Substitutions in a minibinder for phosphopantetheine adenylyltransferase

The target is phosphopantetheine adenylyltransferase from Clostridium perfringens, an enzyme of coenzyme A biosynthesis. The site spans helices, strands and loops, and the binder, a 79-residue minibinder, meets it mainly with its third and fourth helices. Every structure and outcome here is predicted by computer, and no binding has been measured.

Target sequence: MRVGVYPGSFDPITKGHLDLIERAASKFDKVIVAVLININKKGMFSIEERVNLIEKCVAKYNNVEVKSFNGLLIDFVRKEKADVIIKGLRSVTDFEYEFQMALMNRELANEVETVFMVTSPNYSYISSSAIKQVASFNGEIKNFVPKEIVEDLEERISSLRGEG

Starting binder: MSLEELEEKIEKIIKEAKEKGEVDPEKVAEELAKLVEENPEHRKSAVVFIFRQFKENGLSKEFLKEFLLRIEIIFLEES

Modelled complex:
């Protein structure tokens, strides 16, 4: 049984994230989408909300689970008895630091492998941070996120502006 | 700041930590992670440089754990 962990903040999940999850789900027996808990930063969505949003997007895949974690990613991988960390690569620059991140993880847990999946060119410019930046300029955001969460995202952005 | 200036700051922090026997690896890791976070245009290069410094200076796995813990948060939020 081959189990992959796909970590991220997913605040919110993007079309780029979903594309990678769908591709990973076709190549692994189980994919765990692992939502990072960052107690030092208030996100656009709470951890529970992020998990729920991801679950909406992946409901049709019977081999995708969504969980949250805090602490080291390698400790979570070990706890879940997973085989690999799955990472997306958008650029050559991503590869350089992701390679170093993978080496750091192996230094601490030499049995943990990292597998890279090249991001689809159509989604290489999309990130949760990019969505937040576009939203800050009142830009259109619906094309960046899965259709299942467009209304949730628009409502949250409206609420953050105090439009209530 | 320039990448060169950032690397000089990183080197200084690591040199001072080594001179003190790496008494507080958590604090050193926190300081370096803050520099990475505060310099978004150089974050990727800074991490590569810090990991090289870790290996060249023989810093502890305790430092590496504390640094990685903070850095993975920064980069996982970028995805």
């Amino acid at each position: 049984m081959r189990v992959g962990v796909y970590p991220g903040s997913f605040d919110p999940i993007t079309k780029g994230h979903l594309d990678l999850i769908e591709r990973a789900a076709s190549k692994f027996d189980k994919v765990i989408v692992a939502v990072l808990i960052n107690i030092n930063k208030k996100g656009m969505f709470s951890i529970e909300e992020r998990v729920n949003l991801i679950e909406k997007c992946v409901a049709k895949y019977n081999n995708v689970e969504v969980k949250s974690f805090n602490g080291l990613l390698i400790d979570f991988v070990r706890k879940e008895k997973a085989d690999v960390i799955i990472k997306g690569l958008r650029s050559v620059t991503d590869f350089e630091y992701e390679f170093q991140m993978a080496l750091m993880n192996r230094e601490l847990a030499n049995e943990v492998e990292t597998v890279f999946m090249v991001t689809s060119p159509n989604y290489s410019y999309i990130s949760s941070s990019a969505i937040k930046q576009v939203a800050s300029f009142n830009g259109e955001i619906k094309n960046f996120v899965p259709k299942e969460i467009v209304e949730d995202l628009e409502e949250r952005i409206s609420s953050l502006r105090g439009e209530g | 700041m320039s990448l060169e200036e950032l690397e000089e700051k990183i080197e200084k922090i690591i040199k001072e930590a080594k001179e003190k026997g790496e008494v507080d690896p958590e604090k050193v890791a926190e300081e370096l992670a803050k520099l990475v976070e505060e310099n978004p245009e150089h974050r990727k290069s800074a991490v590569v440089f810090i990991f090289r410094q870790f290996k060249e200076n023989g810093l502890s796995k305790e430092f590496l754990k504390e640094f990685l813990l903070r850095i993975e948060i920064i980069f996982l939020e970028e995805s």

Each candidate carries substitutions in the parent, the best binder so far, and is compared with it.

1. Do L64I and E77A reduce the binder's predicted affinity? Result: No, they leave it about as is, and the parent stays. In helix 4, I64 lies against the target's M104, E107 and L108, as leucine does. Alanine gives up E77's salt bridge to target K41, which suggests that this bridge is dispensable here.

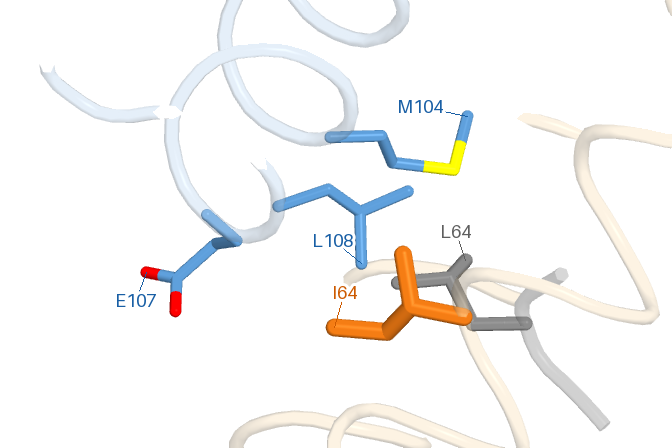
L64I beside target M104, E107 and L108, with the old side chain gray, the new one orange and target residues blue. Each close-up shows one of several predicted models, with close polar atoms joined by dashes; the description keeps to bonds found in a majority of the models.

2. Does the K65D, E77F candidate hold the target more tightly? Result: Seemingly not; its predicted grip loosens greatly, so it is dropped. Lysine's long chain rests on target L72 and L108, which the short, charged aspartate hardly reaches. F77 leans on target N38 and K41 without a salt bridge. Since A77 also lacks that bridge, the likelier causes are lost packing at 65 or aromatic bulk at 77.

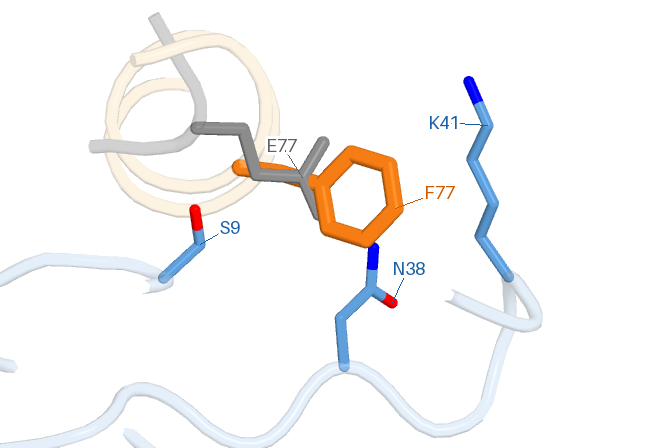
E77F with target S9, N38 and K41.

3. Which is predicted to bind more tightly, the parent or the L69E, E72Q, E78F candidate? Result: The parent, which stays. The binder's L69 covers target G71 and L72, while glutamate keeps only L72 and puts charge beside a greasy side chain. Q72 still hydrogen-bonds to the target's L73 backbone and adds G71, but stops packing against L73. F78 retains the backbone bond to target R90. Poorer nonpolar packing may be responsible, though no substitution is isolated.

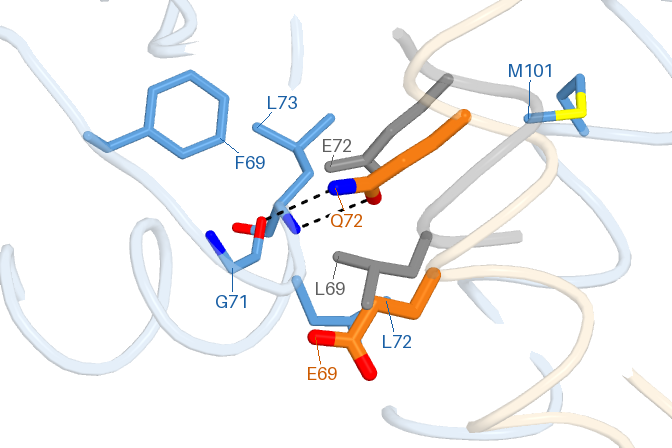
E72Q and L69E with target G71, L72 and L73.

4. What is the call on K44I, E77H and S79Y: keep, cut or indifferent? Result: Indifferent; predicted binding is flat and the parent stays. In helix 3, I44 still touches target Y97 but cannot make lysine's salt bridge to D94. H77 replaces the bridge to target K41 with simple contact and a backbone bond to S9. At the binder's tip, Y79 trades a bond to target H17 for packing against R90 and Y97. Gains and losses may cancel.

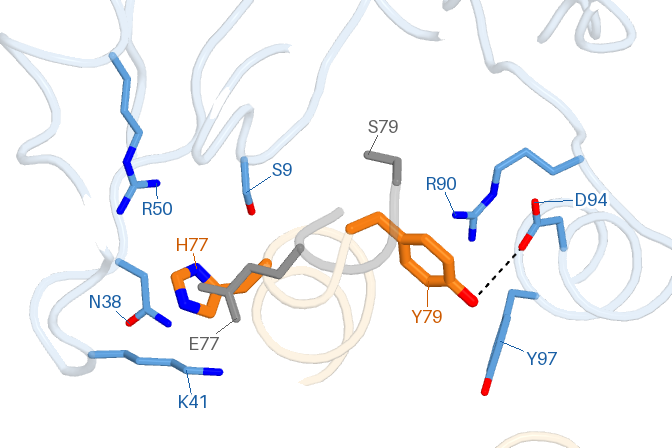
S79Y and E77H with target S9, K41, R90 and Y97.

5. Is the binder predicted to be worse after I14V and L64I? Result: No, it binds about the same in the model, and neither is adopted. Position 14, in helix 1, has no lasting target contact with either side chain. I64 again keeps leucine's partners, so the two isomers look interchangeable here.

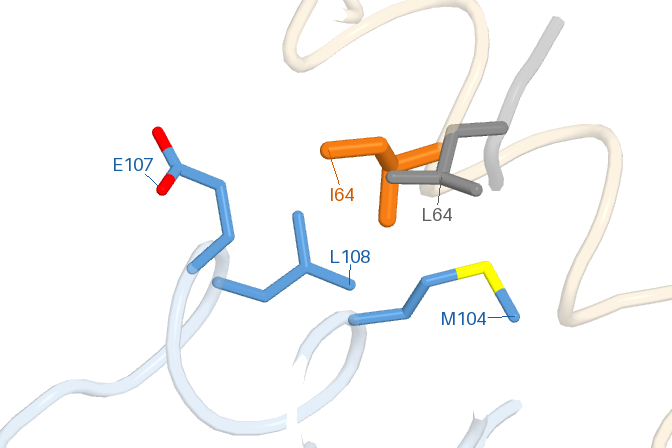
L64I with target M104, E107 and L108.

6. How should the I73P, L76M candidate rank in predicted binding? Result: Above the parent, which it replaces. P73 keeps isoleucine's contacts with target L36 and N38. M76 retains target P7 and L36 and a backbone bond to S9, and also reaches G8 and L73. Flexible, unbranched methionine may fit this recess better, but proline could also help by reshaping helix 4.

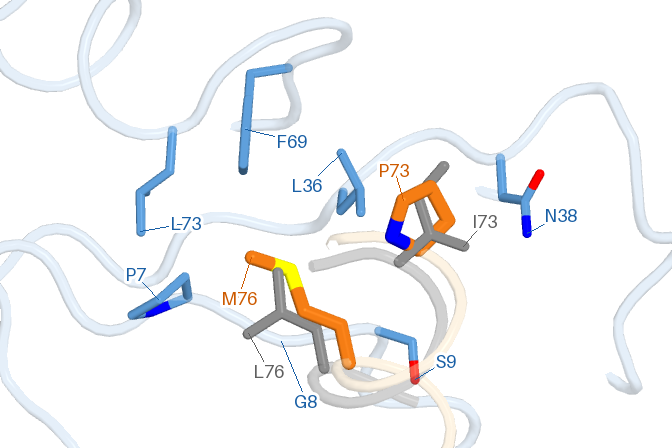
L76M and I73P with target P7, G8, S9, L36, N38 and L73.

7. Do K55H and M76Y reduce predicted affinity? Result: Yes, they reduce it, and both are dropped. The parent's K55 forms a salt bridge with target E107, which the shorter, mostly neutral histidine only grazes. Y76 keeps most of methionine's partners but loses target L73. The rigid ring may fit less well, although the lost bridge could contribute.

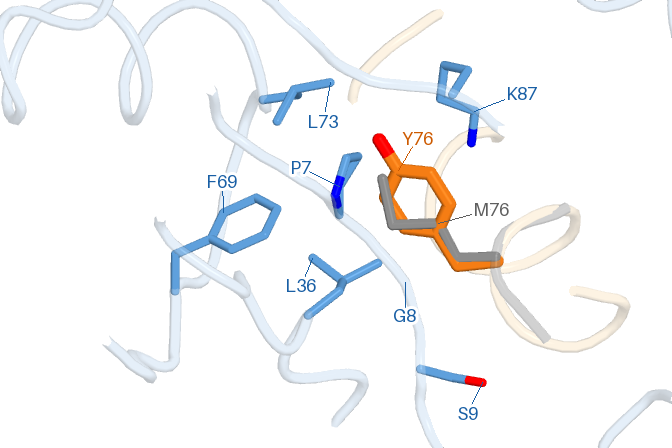
M76Y with target P7, G8, S9, L36 and L73.

8. Does the F54W, S79T candidate hold on more tightly? Result: Seemingly not; its predicted grip stays similar, and the parent remains. The larger W54 meets target E107 just as phenylalanine does. T79 loses serine's backbone bond to target S128 and only brushes its surroundings. The binder's K55 also loses its bridge to target E107, hinting that this bridge matters little.

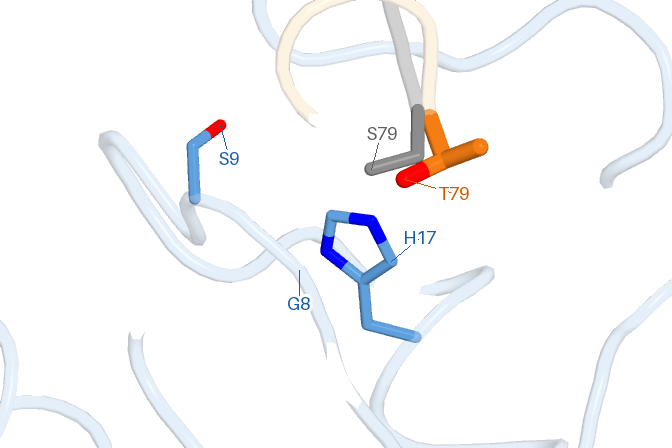
S79T with target G8, S9 and H17.

9. Which binds more tightly in the model, the parent or the F51L, S79N candidate? Result: Neither; they look equivalent, so the parent stays. In helix 3, L51 keeps phenylalanine's contacts with target Q100 and M104 but misses L103, so the ring appears unnecessary. N79 preserves the bond to target S128, which uses only backbone atoms.

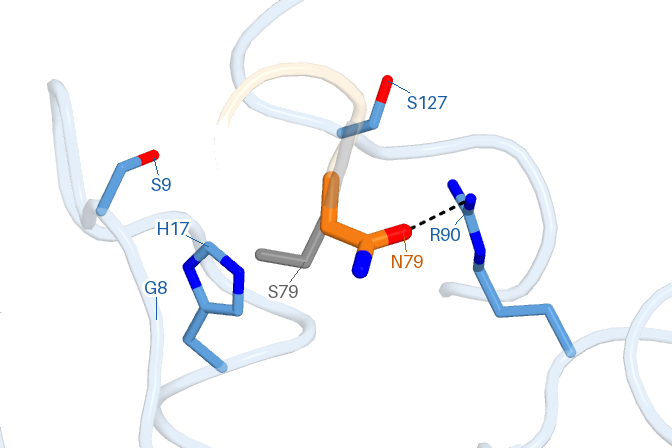
S79N with target G8, H17, R90 and S127.

10. Keep, cut or indifferent for L69M, P73Y and E78H? Result: Cut; predicted binding worsens. M69 touches target G71 but loses L72. Y73 meets target L36 and N38 as proline does, with much more bulk, and H78 keeps the backbone bond to target R90. This candidate and candidate 3 both replace the binder's L69 and E78, so either may matter, though only 69 shows a lost contact.

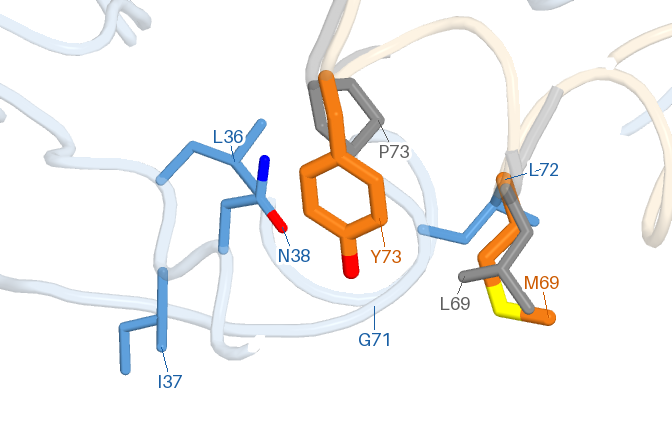
P73Y and L69M with target L36, N38, G71 and L72.

11. Do K55R and E77D make a worse binder in the model? Result: No, predicted binding is about the same, and the parent stays. R55 swaps the bridge to target E107 for a hydrogen bond to Q100. In this parent, E77 makes a backbone bond to target S129, whereas D77 bonds to S9 and pairs with K41. Those polar contacts bring no net gain, perhaps because water competes for them.

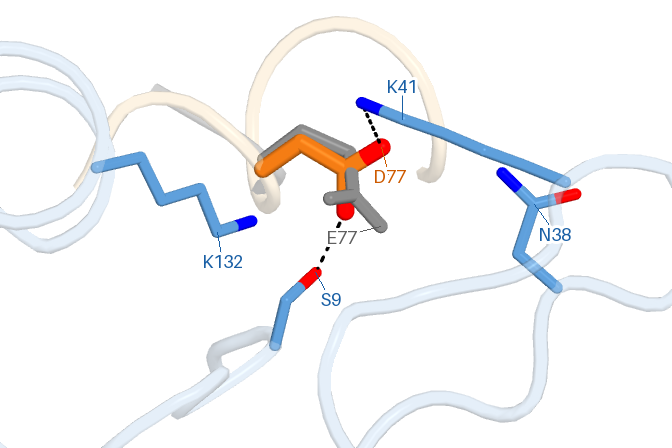
E77D with target S9, N38 and K41.

12. Where does the F51G, S79E candidate rank in predicted binding? Result: Above the parent, and both substitutions carry forward. Glycine gives up nearly all of the ring's contact with target Q100, L103 and M104. E79 keeps the backbone bond to target S128 and adds a backbone bond to H17 and a salt bridge to K87, despite the like charge of nearby E98. That bridge, which tyrosine, threonine and asparagine cannot make, is a plausible cause, but removing the ring might also let the helices settle.

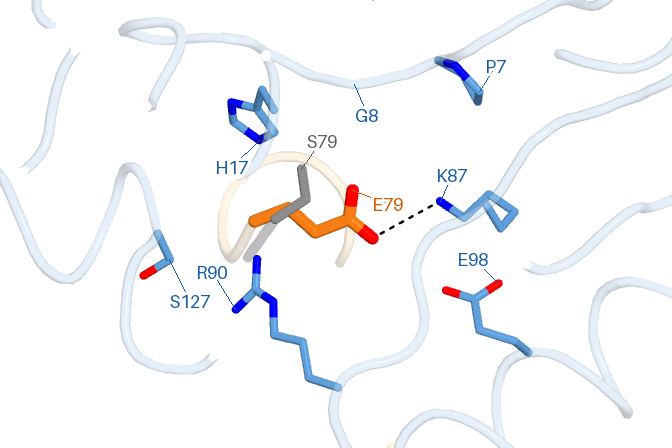
S79E with target H17, K87, R90 and E98.

13. Is predicted affinity reduced by L68F and I71V? Result: Yes, it falls, and the parent stays. In mid-helix 4, F68 keeps leucine's contacts with target M101 and M104 and adds N105, while the smaller V71 loses touch with M101. The binder's K61 and L64 also lose contact with target E107. The ring may push the helices apart, or valine may leave a gap.

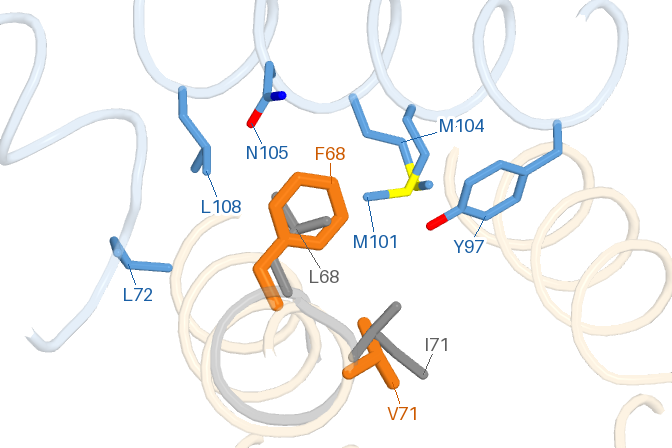
L68F and I71V with target M101, M104 and N105.

14. Does the V48S, K65R candidate grip more tightly? Result: Seemingly not; its predicted hold is similar, and it is not adopted. In helix 3, S48 keeps valine's contact with target E96 and adds a hydrogen bond to the Y97 backbone. R65 spans target L72 and L108 like lysine and adds a salt bridge to D75. Set beside aspartate in candidate 2, this suggests that a long, positive side chain suits position 65.

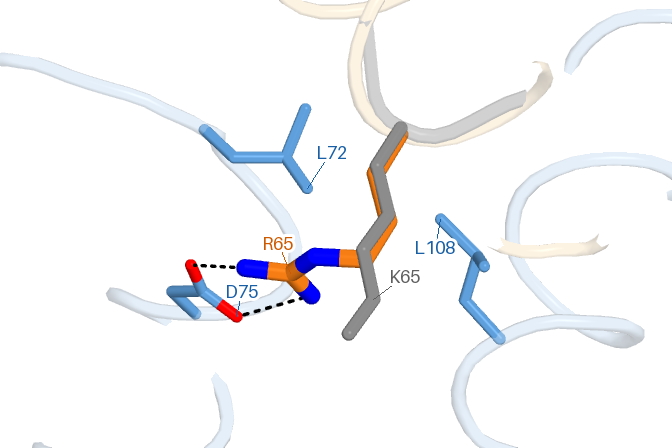
K65R with target L72, D75 and L108.

15. Which is expected to bind more tightly, the parent or the V48S, L64I, F75M candidate? Result: The candidate, which becomes the parent. Each new residue keeps the old one's target partners: E96 for S48; M104, E107 and L108 for I64; and Y97 for M75. Elsewhere, the binder's F54 shifts to target M104, its L68 gains N105 and its E77 bonds to N38. V48S and L64I appear in earlier level candidates, which points tentatively to flexible M75 or to the combination. The contacts do not settle it.

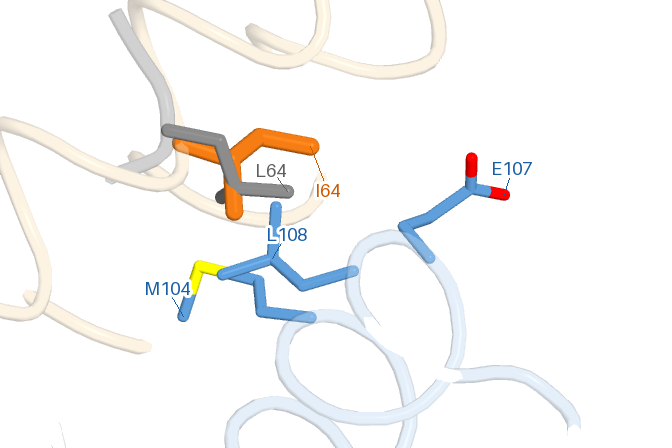
L64I with target M104, E107 and L108.

Candidate 15 is the best overall and is predicted to bind far better than the start, with a confidently modelled interface. It carries V48S, F51G, L64I, I73P, F75M, L76M and S79E.

Final binder: MSLEELEEKIEKIIKEAKEKGEVDPEKVAEELAKLVEENPEHRKSAVSFIGRQFKENGLSKEFIKEFLLRIEPIMMEEE

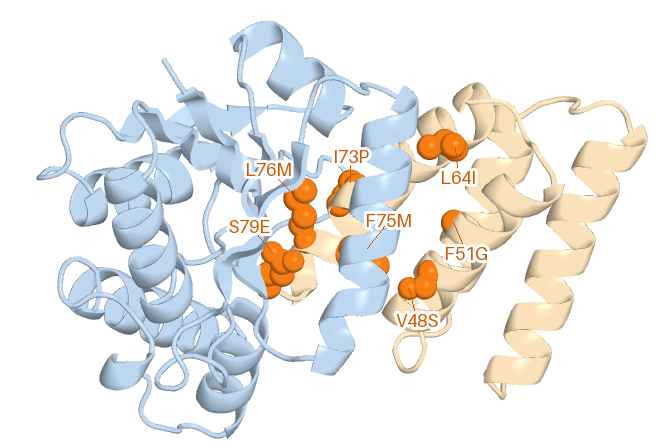
The final complex, with the target pale blue, the binder pale orange and side chains that differ from the start as orange spheres.

The predictions favor a binder whose fourth helix lays mostly aliphatic side chains along the target. These are leucine or isoleucine at 64 and leucine at 68 against target M101, M104 and L108, leucine at 69 over target G71 and L72, and methionine at 75 against target Y97. Proline at 73 and methionine at 76 suit the region around target L36, and isoleucine at 71 is best retained. The favored polar residues are lysine or arginine at 65, glutamate at 72 bonding to the target's L73 backbone, and glutamate at 79 reaching target K87. Position 51 needs no large side chain, and 77 tolerates alanine, histidine or aspartate.

The predictions argue against acids at 65 and 69, aromatic rings at 68, 73, 76 and 78, and phenylalanine at 77. Every candidate changes several residues at once, so each preference is an inference from combined substitutions.